# Side-chain chemistry of a minibinder against a Rieske domain

A site built largely from loops poses a particular chemical problem: much of what it offers is exposed backbone, whose polar groups need new partners when a binder displaces their water. On this Rieske domain-containing protein from Brevibacillus, such groups lay among acidic and hydrophobic side chains. Variants of a 64-residue helical minibinder were compared at this site, each against the running best from which it was made. All structures, and all judgments of whether binding rose, fell or held, came from computation rather than measurement.

Target sequence: MEGQFRMEHLVCERSRLVERKPVFVNVEGMDVGVVLIKDQVHAVENSCPHAEGPVCLGDVSNRVRMKLDENKLNRGEYASPDEVNIVCPWHGLEFDIASGVCTADSRFKLHKLAAIERDGKIYISL

Starting binder sequence: SNRATINAFERRINNQIRTFERLKKIIGDVPEDAEKYRRDYYEFKIHFRELLREFRRFLRRIRQ

This is the structural model for those sequences.
Amino acid sequence: MEGQFRMEHLVCERSRLVERKPVFVNVEGMDVGVVLIKDQVHAVENSCPHAEGPVCLGDVSNRVRMKLDENKLNRGEYASPDEVNIVCPWHGLEFDIASGVCTADSRFKLHKLAAIERDGKIYISL
Amino acid sequence: SNRATINAFERRINNQIRTFERLKKIIGDVPEDAEKYRRDYYEFKIHFRELLREFRRFLRRIRQ
């Protein structure tokens, strides 16, 4: 019965989303960033779990990893093609967008919301 | 390594610069939301100053 009163909240037409450029909506008082990453829609509360910074205003970028040779010596860095992070602008904490987990400290996790794609439109459900 | 640390600082600085530009645009494009984001603007200045202090401390260390 209670689920009947949890409305899906319209965000926008899917065609309006630009890769790695979030749009923002208010969902029942919560500021939510909605972003398209590699053809998948992600919805994230715009509040960093570390200090409540506006995490969704930060960069969306490929995860930087160390290049290690077979002797485990650092040979530089590369951007992982398959791992995409969102980076909080306040303290630079990086979060894997798929899991929401901070790469440096797994105690911190983004609050991800369900994004629903239906008939060319994007909705958020709490 | 020092090179990796310098690169990480560069990424953090650039992230904050781009965040500032995004925030300016939101405030300018959607004035009814300006109050909502004004706190973020002032907090951004505090955190940017801290990042610069952190970087200066690092640079002093590697020169010793």
């Amino acid at each position: 019965m209670e689920g009947q009163f949890r409305m899906e909240h319209l965000v926008c037409e899917r065609s309006r989303l630009v890769e790695r450029k979030p749009v923002f909506v208010n969902v029942e008082g919560m500021d939510v960033g909605v972003v398209l990453i590699k053809d998948q829609v992600h919805a994230v509360e715009n509040s960093c779990p570390h200090a409540e910074g506006p995490v969704c205003l930060g960069d969306v970028s490929n995860r930087v990893r160390m290049k290690l040779d077979e002797n485990k010596l650092n040979r530089g860095e590369y951007a992982s093609p398959d791992e995409v992070n969102i980076v909080c602008p306040w303290h630079g904490l990086e979060f894997d967008i798929a899991s929401g987990v901070c790469t440096a400290d797994s105690r911190f996790k983004l609050h991800k919301l369900a994004a629903i794609e239906r008939d060319g439109k994007i909705y958020i459900s709490l | 390594s020092n090179r990796a640390t310098i690169n990480a600082f560069e990424r953090r600085i650039n992230n904050q610069i781009r965040t500032f530009e995004r925030l300016k645009k939101i405030i300018g494009d959607v004035p009814e939301d300006a109050e909502k984001y004004r706190r973020d603007y002032y907090e951004f200045k505090i955190h940017f100053r801290e990042l610069l202090r952190e970087f200066r401390r690092f640079l002093r260390r590697i020169r010793q």

In the starting model, the binder's first helix ran past target residues L57, D59, V64, E77, V87 and P89. Its second helix met target D31, P54 and W90.

## Y37K

Binder Y37, on the second helix, only grazed target F24 and D31. Replacing it with lysine was predicted to destabilize the complex, and the mutation was dropped. The variant could not be placed reliably on the target, so the cause remained unclear, although a positive charge near D31 evidently did not make up for the ring.

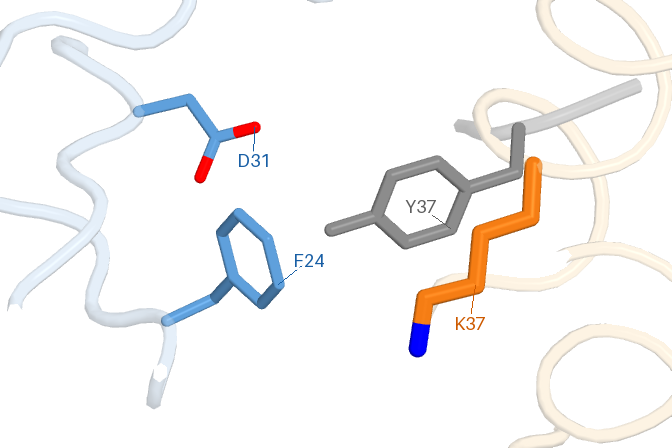
Binder mutation Y37K near target F24 and D31, with the old side chain in gray, the new one in orange and target residues in blue. Throughout, dashed lines are the polar contacts of just the one model drawn; the description keeps to bonds found in a majority of the models.

## Q16M and H47L

This variant made two polar binder residues hydrophobic: Q16, which hydrogen-bonded to the backbone of target P89, and H47, which rested against target W90. Together the mutations were predicted to destabilize the complex, and neither was kept. No dependable binding geometry emerged. Methionine cannot reproduce the hydrogen bonding of an amide, which offered one explanation, but the two effects were not separated.

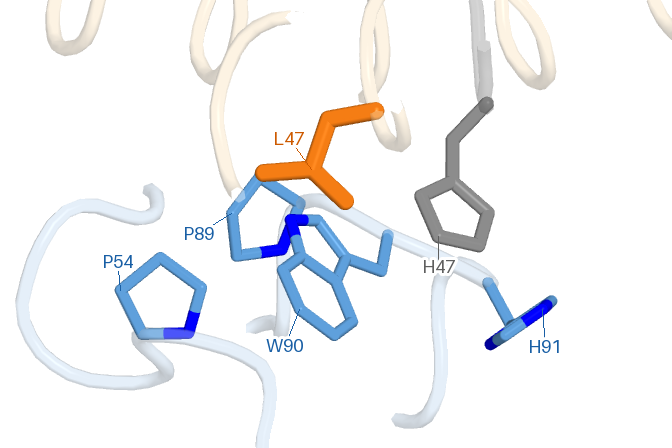
H47L near target P54, P89, W90 and H91, with the variant superimposed on the earlier design's pose.

## R11K and R12H

Neighboring arginines on the binder's first helix became lysine and histidine. R11 had lain against target V64 and formed a salt bridge with E77, whereas R12 had only brushed target H91 and G92. The pair was predicted to destabilize the complex and was discarded. Its placement was too uncertain to yield new contacts, leaving the shorter reach of lysine and the loss of charge at position 12 as possible causes.

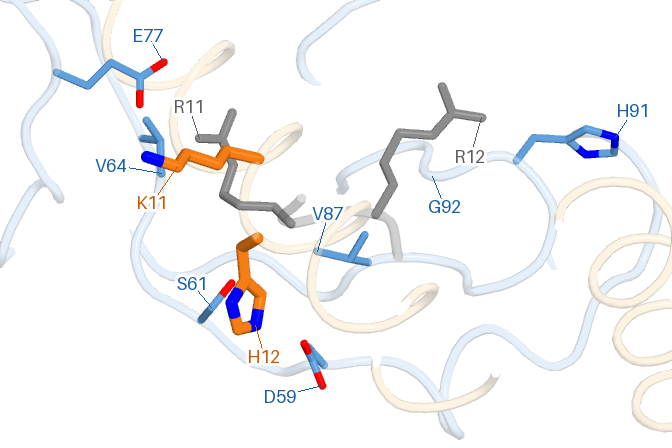
R11K and R12H overlaid on the earlier design's pose, with target residues including V64, E77, H91 and G92.

## H47S

Serine replaced binder H47, whose ring lay against target W90. The predicted stability of the complex was essentially unchanged, and the starting design remained the running best. S47 still touched W90, while binder L23 settled against target L57. The contact with the tryptophan apparently did not require a ring.

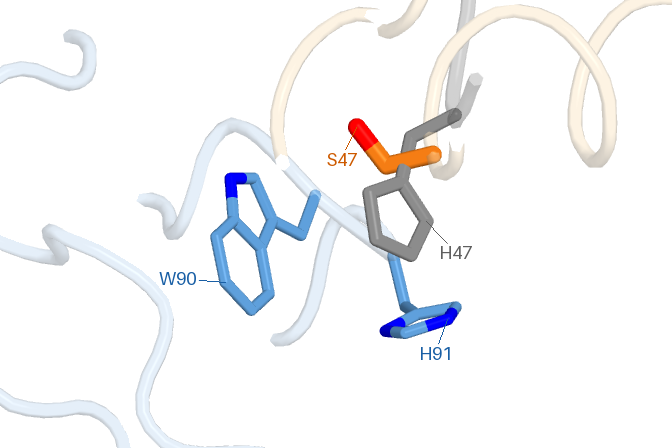
H47S beside target W90 and H91.

## S1T and N15K

Binder S1, in marginal contact with target N74, became threonine, and N15 became lysine. The asparagine had fitted against target D59 and V87 and hydrogen-bonded to their backbones. This combination was predicted to destabilize the complex and was set aside. Without a trustworthy model of the bound variant, loss of the asparagine's backbone bonds was a plausible cause, though a contribution from S1T could not be excluded.

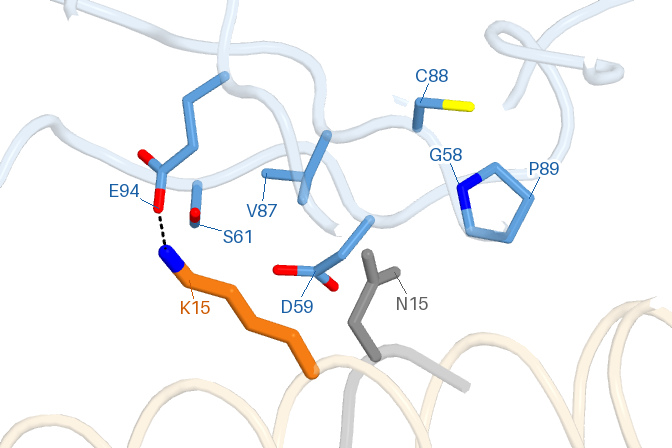
N15K among target residues including G58, D59, V87 and P89.

## H47N

Binder H47, the neighbor of target W90, was next changed to asparagine. The mutation was predicted to leave the complex about as stable as before and was not adopted. Like serine, asparagine maintained the W90 contact, suggesting that several polar side chains could serve here.

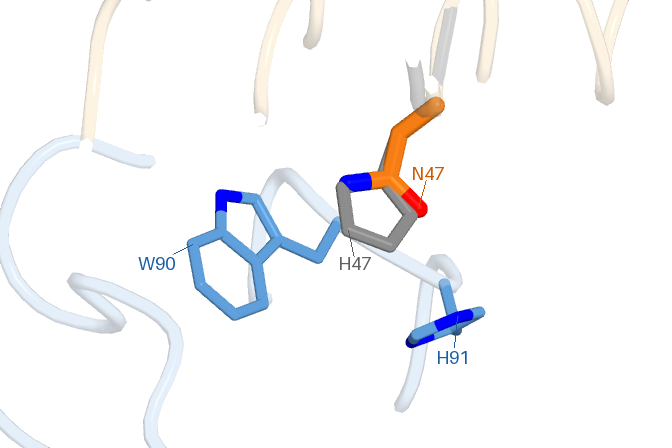
H47N beside target W90 and H91.

## G28R

Binder G28, on the first helix, had no persistent contact with the target. An arginine in its place was predicted to stabilize the complex, and this variant became the running best. R28 made no lasting contact either, so the interface did not explain the gain. Arginine favors helices more than glycine does and may have steadied the binder, or its charge may have complemented the acidic target from a distance.

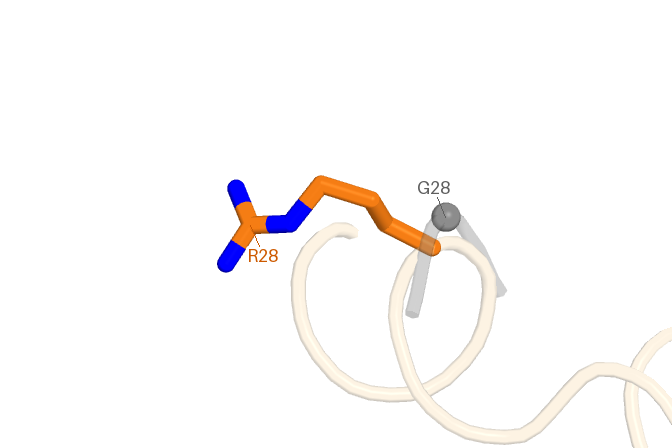
G28R on the binder, with no target residue close enough to be drawn.

## N15L

Leucine, similar in size to asparagine but nonpolar, replaced binder N15, the hydrogen-bonding partner of the target backbone at D59 and V87. It was predicted to destabilize the complex, so N15 stayed. L15 nestled among target G58, D59, V87 and P89 but formed no hydrogen bonds, and binder R11 lost its packing against target V64. Broader nonpolar contact seemed a poor exchange for satisfying the backbone's polar groups.

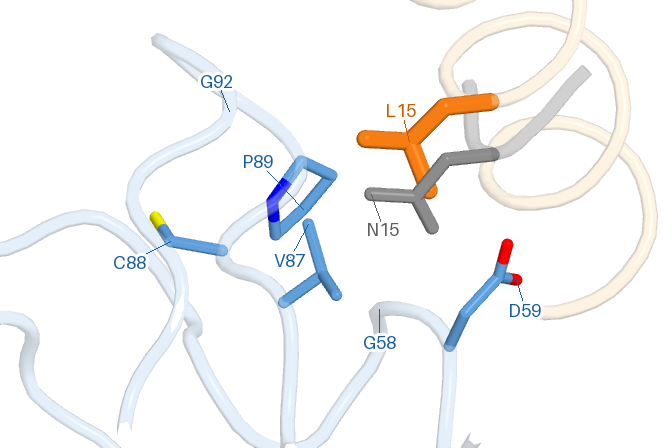
N15L with surrounding target residues, including G58, D59, V87 and P89.

## L23I and L51S

Two binder leucines changed together, to isoleucine and serine. L23 had only skimmed target L57, and L51 had no regular partner on the target. The mutations were predicted to stabilize the complex, and both joined G28R in the running best.

I23 now packed against L57, and S51 lightly touched target W90. Elsewhere, binder R12 gained packing against target H91 and G92, as did binder R22 against target D59. A closer fit along the first helix may have been responsible, but neither mutation could be credited alone.

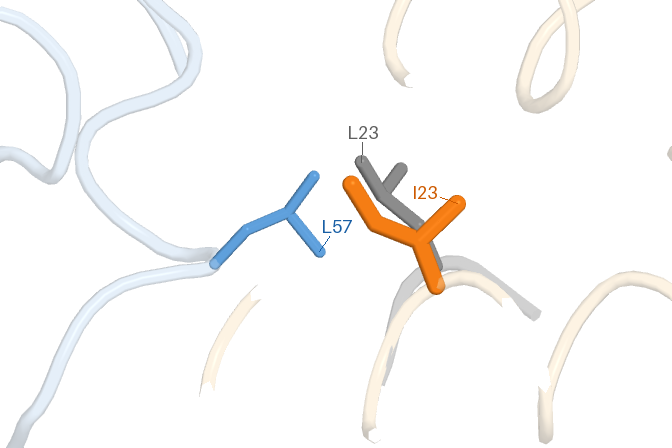
L23I next to target L57.

## R12H

In the running best, binder R12 lay against target H91 and G92 and hydrogen-bonded to the H91 backbone. Histidine here was predicted to have little effect on stability, and arginine was retained. H12 preserved the packing without the hydrogen bond, implying that this bond was dispensable. The result also cast suspicion on R11K in the earlier pair, although the background sequence had since changed.

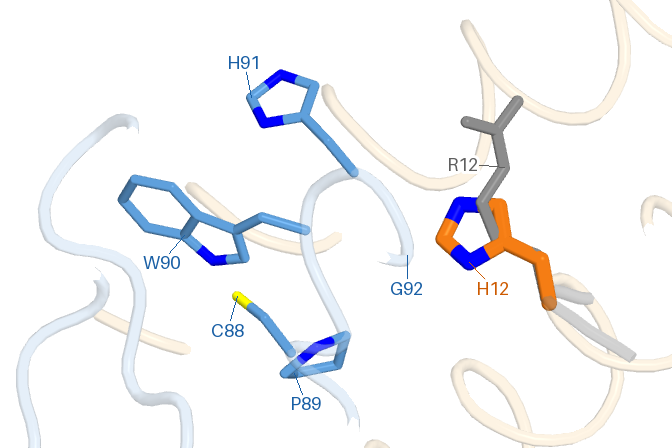
R12H beside the target segment from C88 to G92.

## R11L

Binder R11, which combined contact with target V64 and a salt bridge to E77, was mutated to leucine. The change was predicted to destabilize the complex severely and was rejected. L11 had no sustained contact with the target, and binder R22 no longer packed against target D59. Position 11 appeared to need both length and charge, and the earlier lysine variant hinted that charge alone might not suffice.

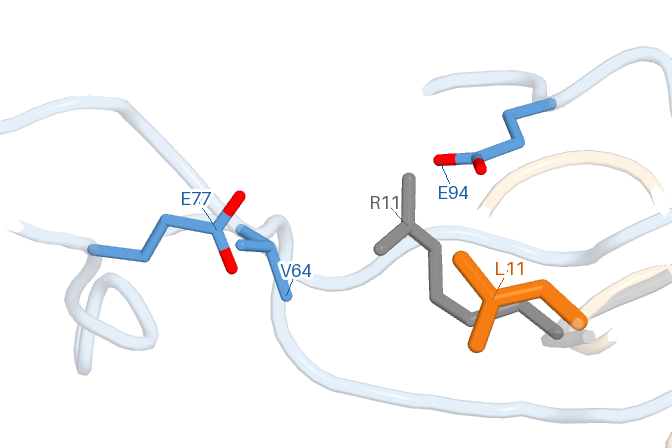
R11L with target V64, E77 and E94.

## T19S

Changing binder T19 to serine removed a methyl group from a residue that touched target L57 and P89 and hydrogen-bonded to the L57 backbone. Predicted stability stayed roughly level, and the running best kept its threonine. S19 retained the hydrogen bond and the P89 contact but ceased to pack against L57, as did binder Y37. Meanwhile, binder F44 reached L57 and binder N15 bonded to the backbone of target C88. Keeping the hydroxyl, together with these adjustments, probably cushioned the loss.

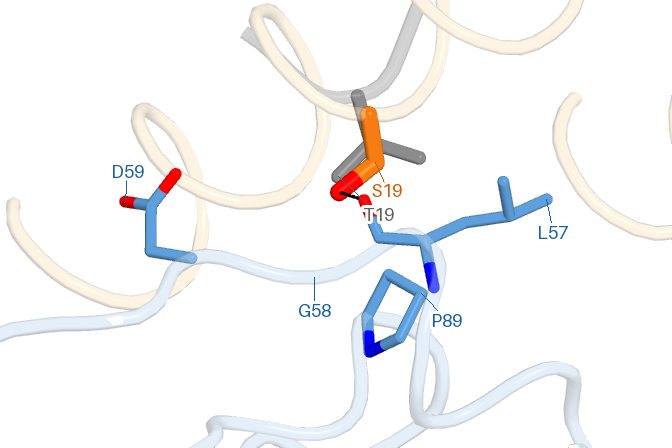
T19S with target L57, G58, D59 and P89.

## R22E

Glutamate reversed the charge of binder R22, which had hydrogen-bonded to the backbone of target L57 and lain against D59 in a salt bridge. A large destabilization of the complex was predicted, and the mutation went no further. E22 held no steady contact with the target. Its carboxylate could not donate a hydrogen bond and was probably repelled by D59.

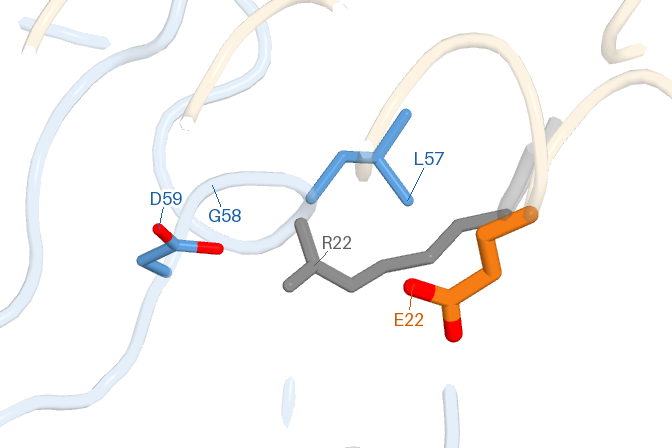
R22E near target L57, G58 and D59.

## I26Y

Binder I26, at the fringe of target L57, was enlarged to tyrosine. This was predicted neither to stabilize nor to destabilize the complex appreciably, so I26 remained. Y26 packed against target F24 and L57 and hydrogen-bonded to the backbone of target P22, but binder Y37 lost its contact with L57. The added interactions may have been offset by competition between the tyrosines for the same surface.

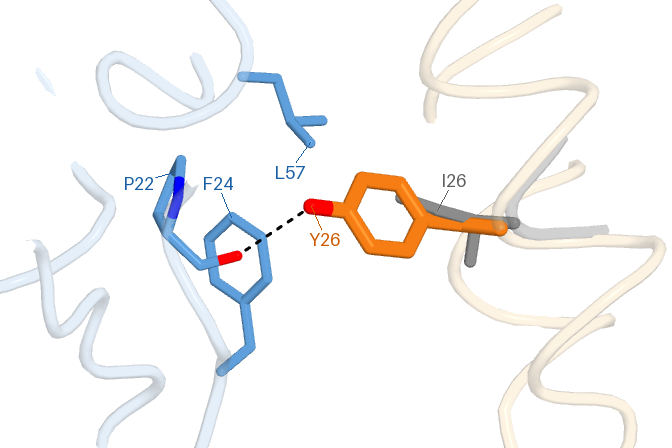
I26Y with target P22, F24 and L57.

## R22F

Phenylalanine was substituted for binder R22, the partner of target D59 and the L57 backbone. It was predicted to destabilize the complex markedly, leaving the running best unchanged. The ring rested on L57, but the salt bridge and hydrogen bond disappeared, and binder N15 lost its packing against target V87. Taken with R22E, this suggested that the position needed a positively charged hydrogen-bond donor, for which hydrophobic bulk was no substitute.

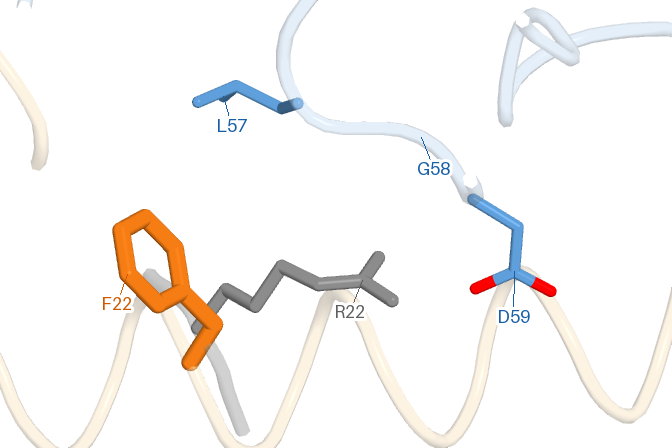
R22F near target L57, G58 and D59.

## Q16H

Binder Q16 by now lay against target P89 and hydrogen-bonded to the backbones of P89 and W90. Its mutation to histidine was predicted to destabilize the complex greatly and was not carried forward. H16 kept the bond to P89, lost the one to W90, and shifted its packing onto the tryptophan. At target D59, binder R18 gained packing while R22 lost it. The flexible glutamine amide likely matched this loop better than a rigid ring, a reading also consistent with the earlier variant containing Q16M.

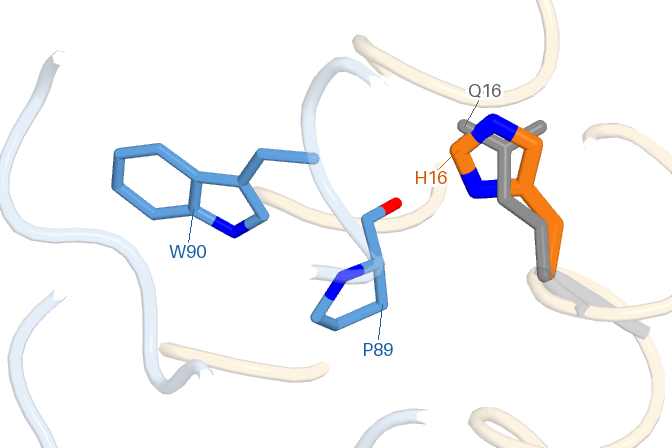
Q16H beside target P89 and W90.

## F44L

On the second helix, binder F44 pressed against target P89 and W90. Reducing it to leucine was predicted to stabilize the complex substantially, and the variant became the running best. L44 kept the P89 contact and gave up W90, while binder N15 gained a hydrogen bond to the backbone of target C88. The smaller side chain may have let the target loop sit more comfortably against both helices. The C88 bond had also appeared with T19S without a net benefit, however, so it was unlikely to be the whole explanation.

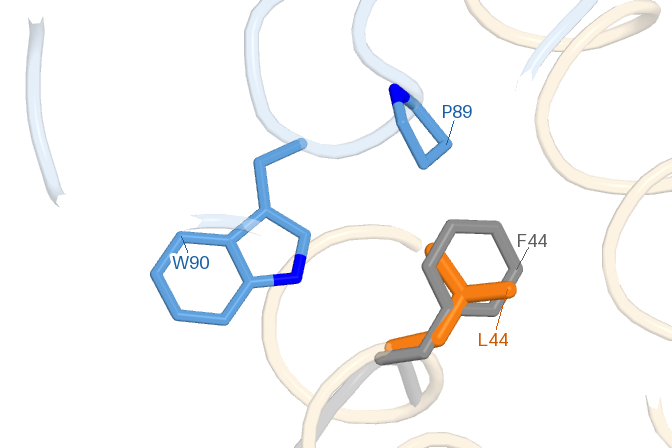
F44L beside target P89 and W90.

## G28R, L23I, L51S and F44L together

The best design overall carried these four mutations and was predicted to form a far more stable complex than the starting design, with a confidently modelled interface.

Final binder sequence: SNRATINAFERRINNQIRTFERIKKIIRDVPEDAEKYRRDYYELKIHFRESLREFRRFLRRIRQ

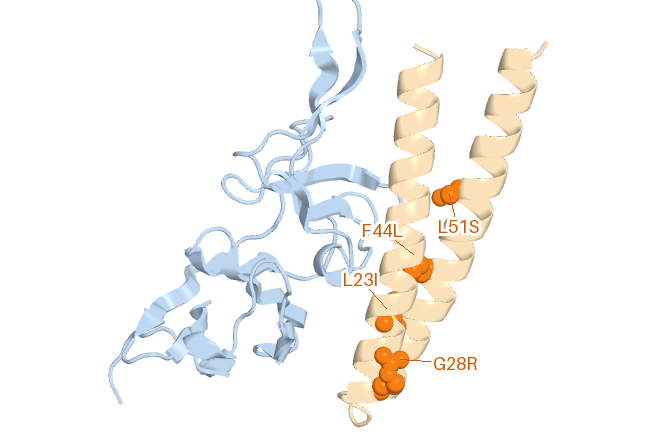
The final complex, with the target in pale blue, the binder in pale orange and side chains that differ from the start as orange spheres.

The predictions favored a binder whose first helix carried the interface through specific polar side chains. These were arginines at positions 11 and 22, reaching target E77 and D59 respectively, and the amides of N15 and Q16, bonding to the target backbone at D59 and between V87 and W90. At position 19, either threonine or serine supplied a hydroxyl for the backbone of target L57.

Around these, the predictions favored medium-sized aliphatic residues, with leucine at binder position 44 against target P89 and isoleucine at 23 against target L57, the latter tested only alongside S51. Arginine was preferred to glycine at 28, and tyrosine to lysine at 37, while positions 12, 26 and 47 tolerated the single mutations tried. The changes to avoid, by these predictions, were hydrophobic replacements at 11, 15 or 22, an acidic residue facing target D59, and loss of the amide at 16, even where the new side chain offered additional packing.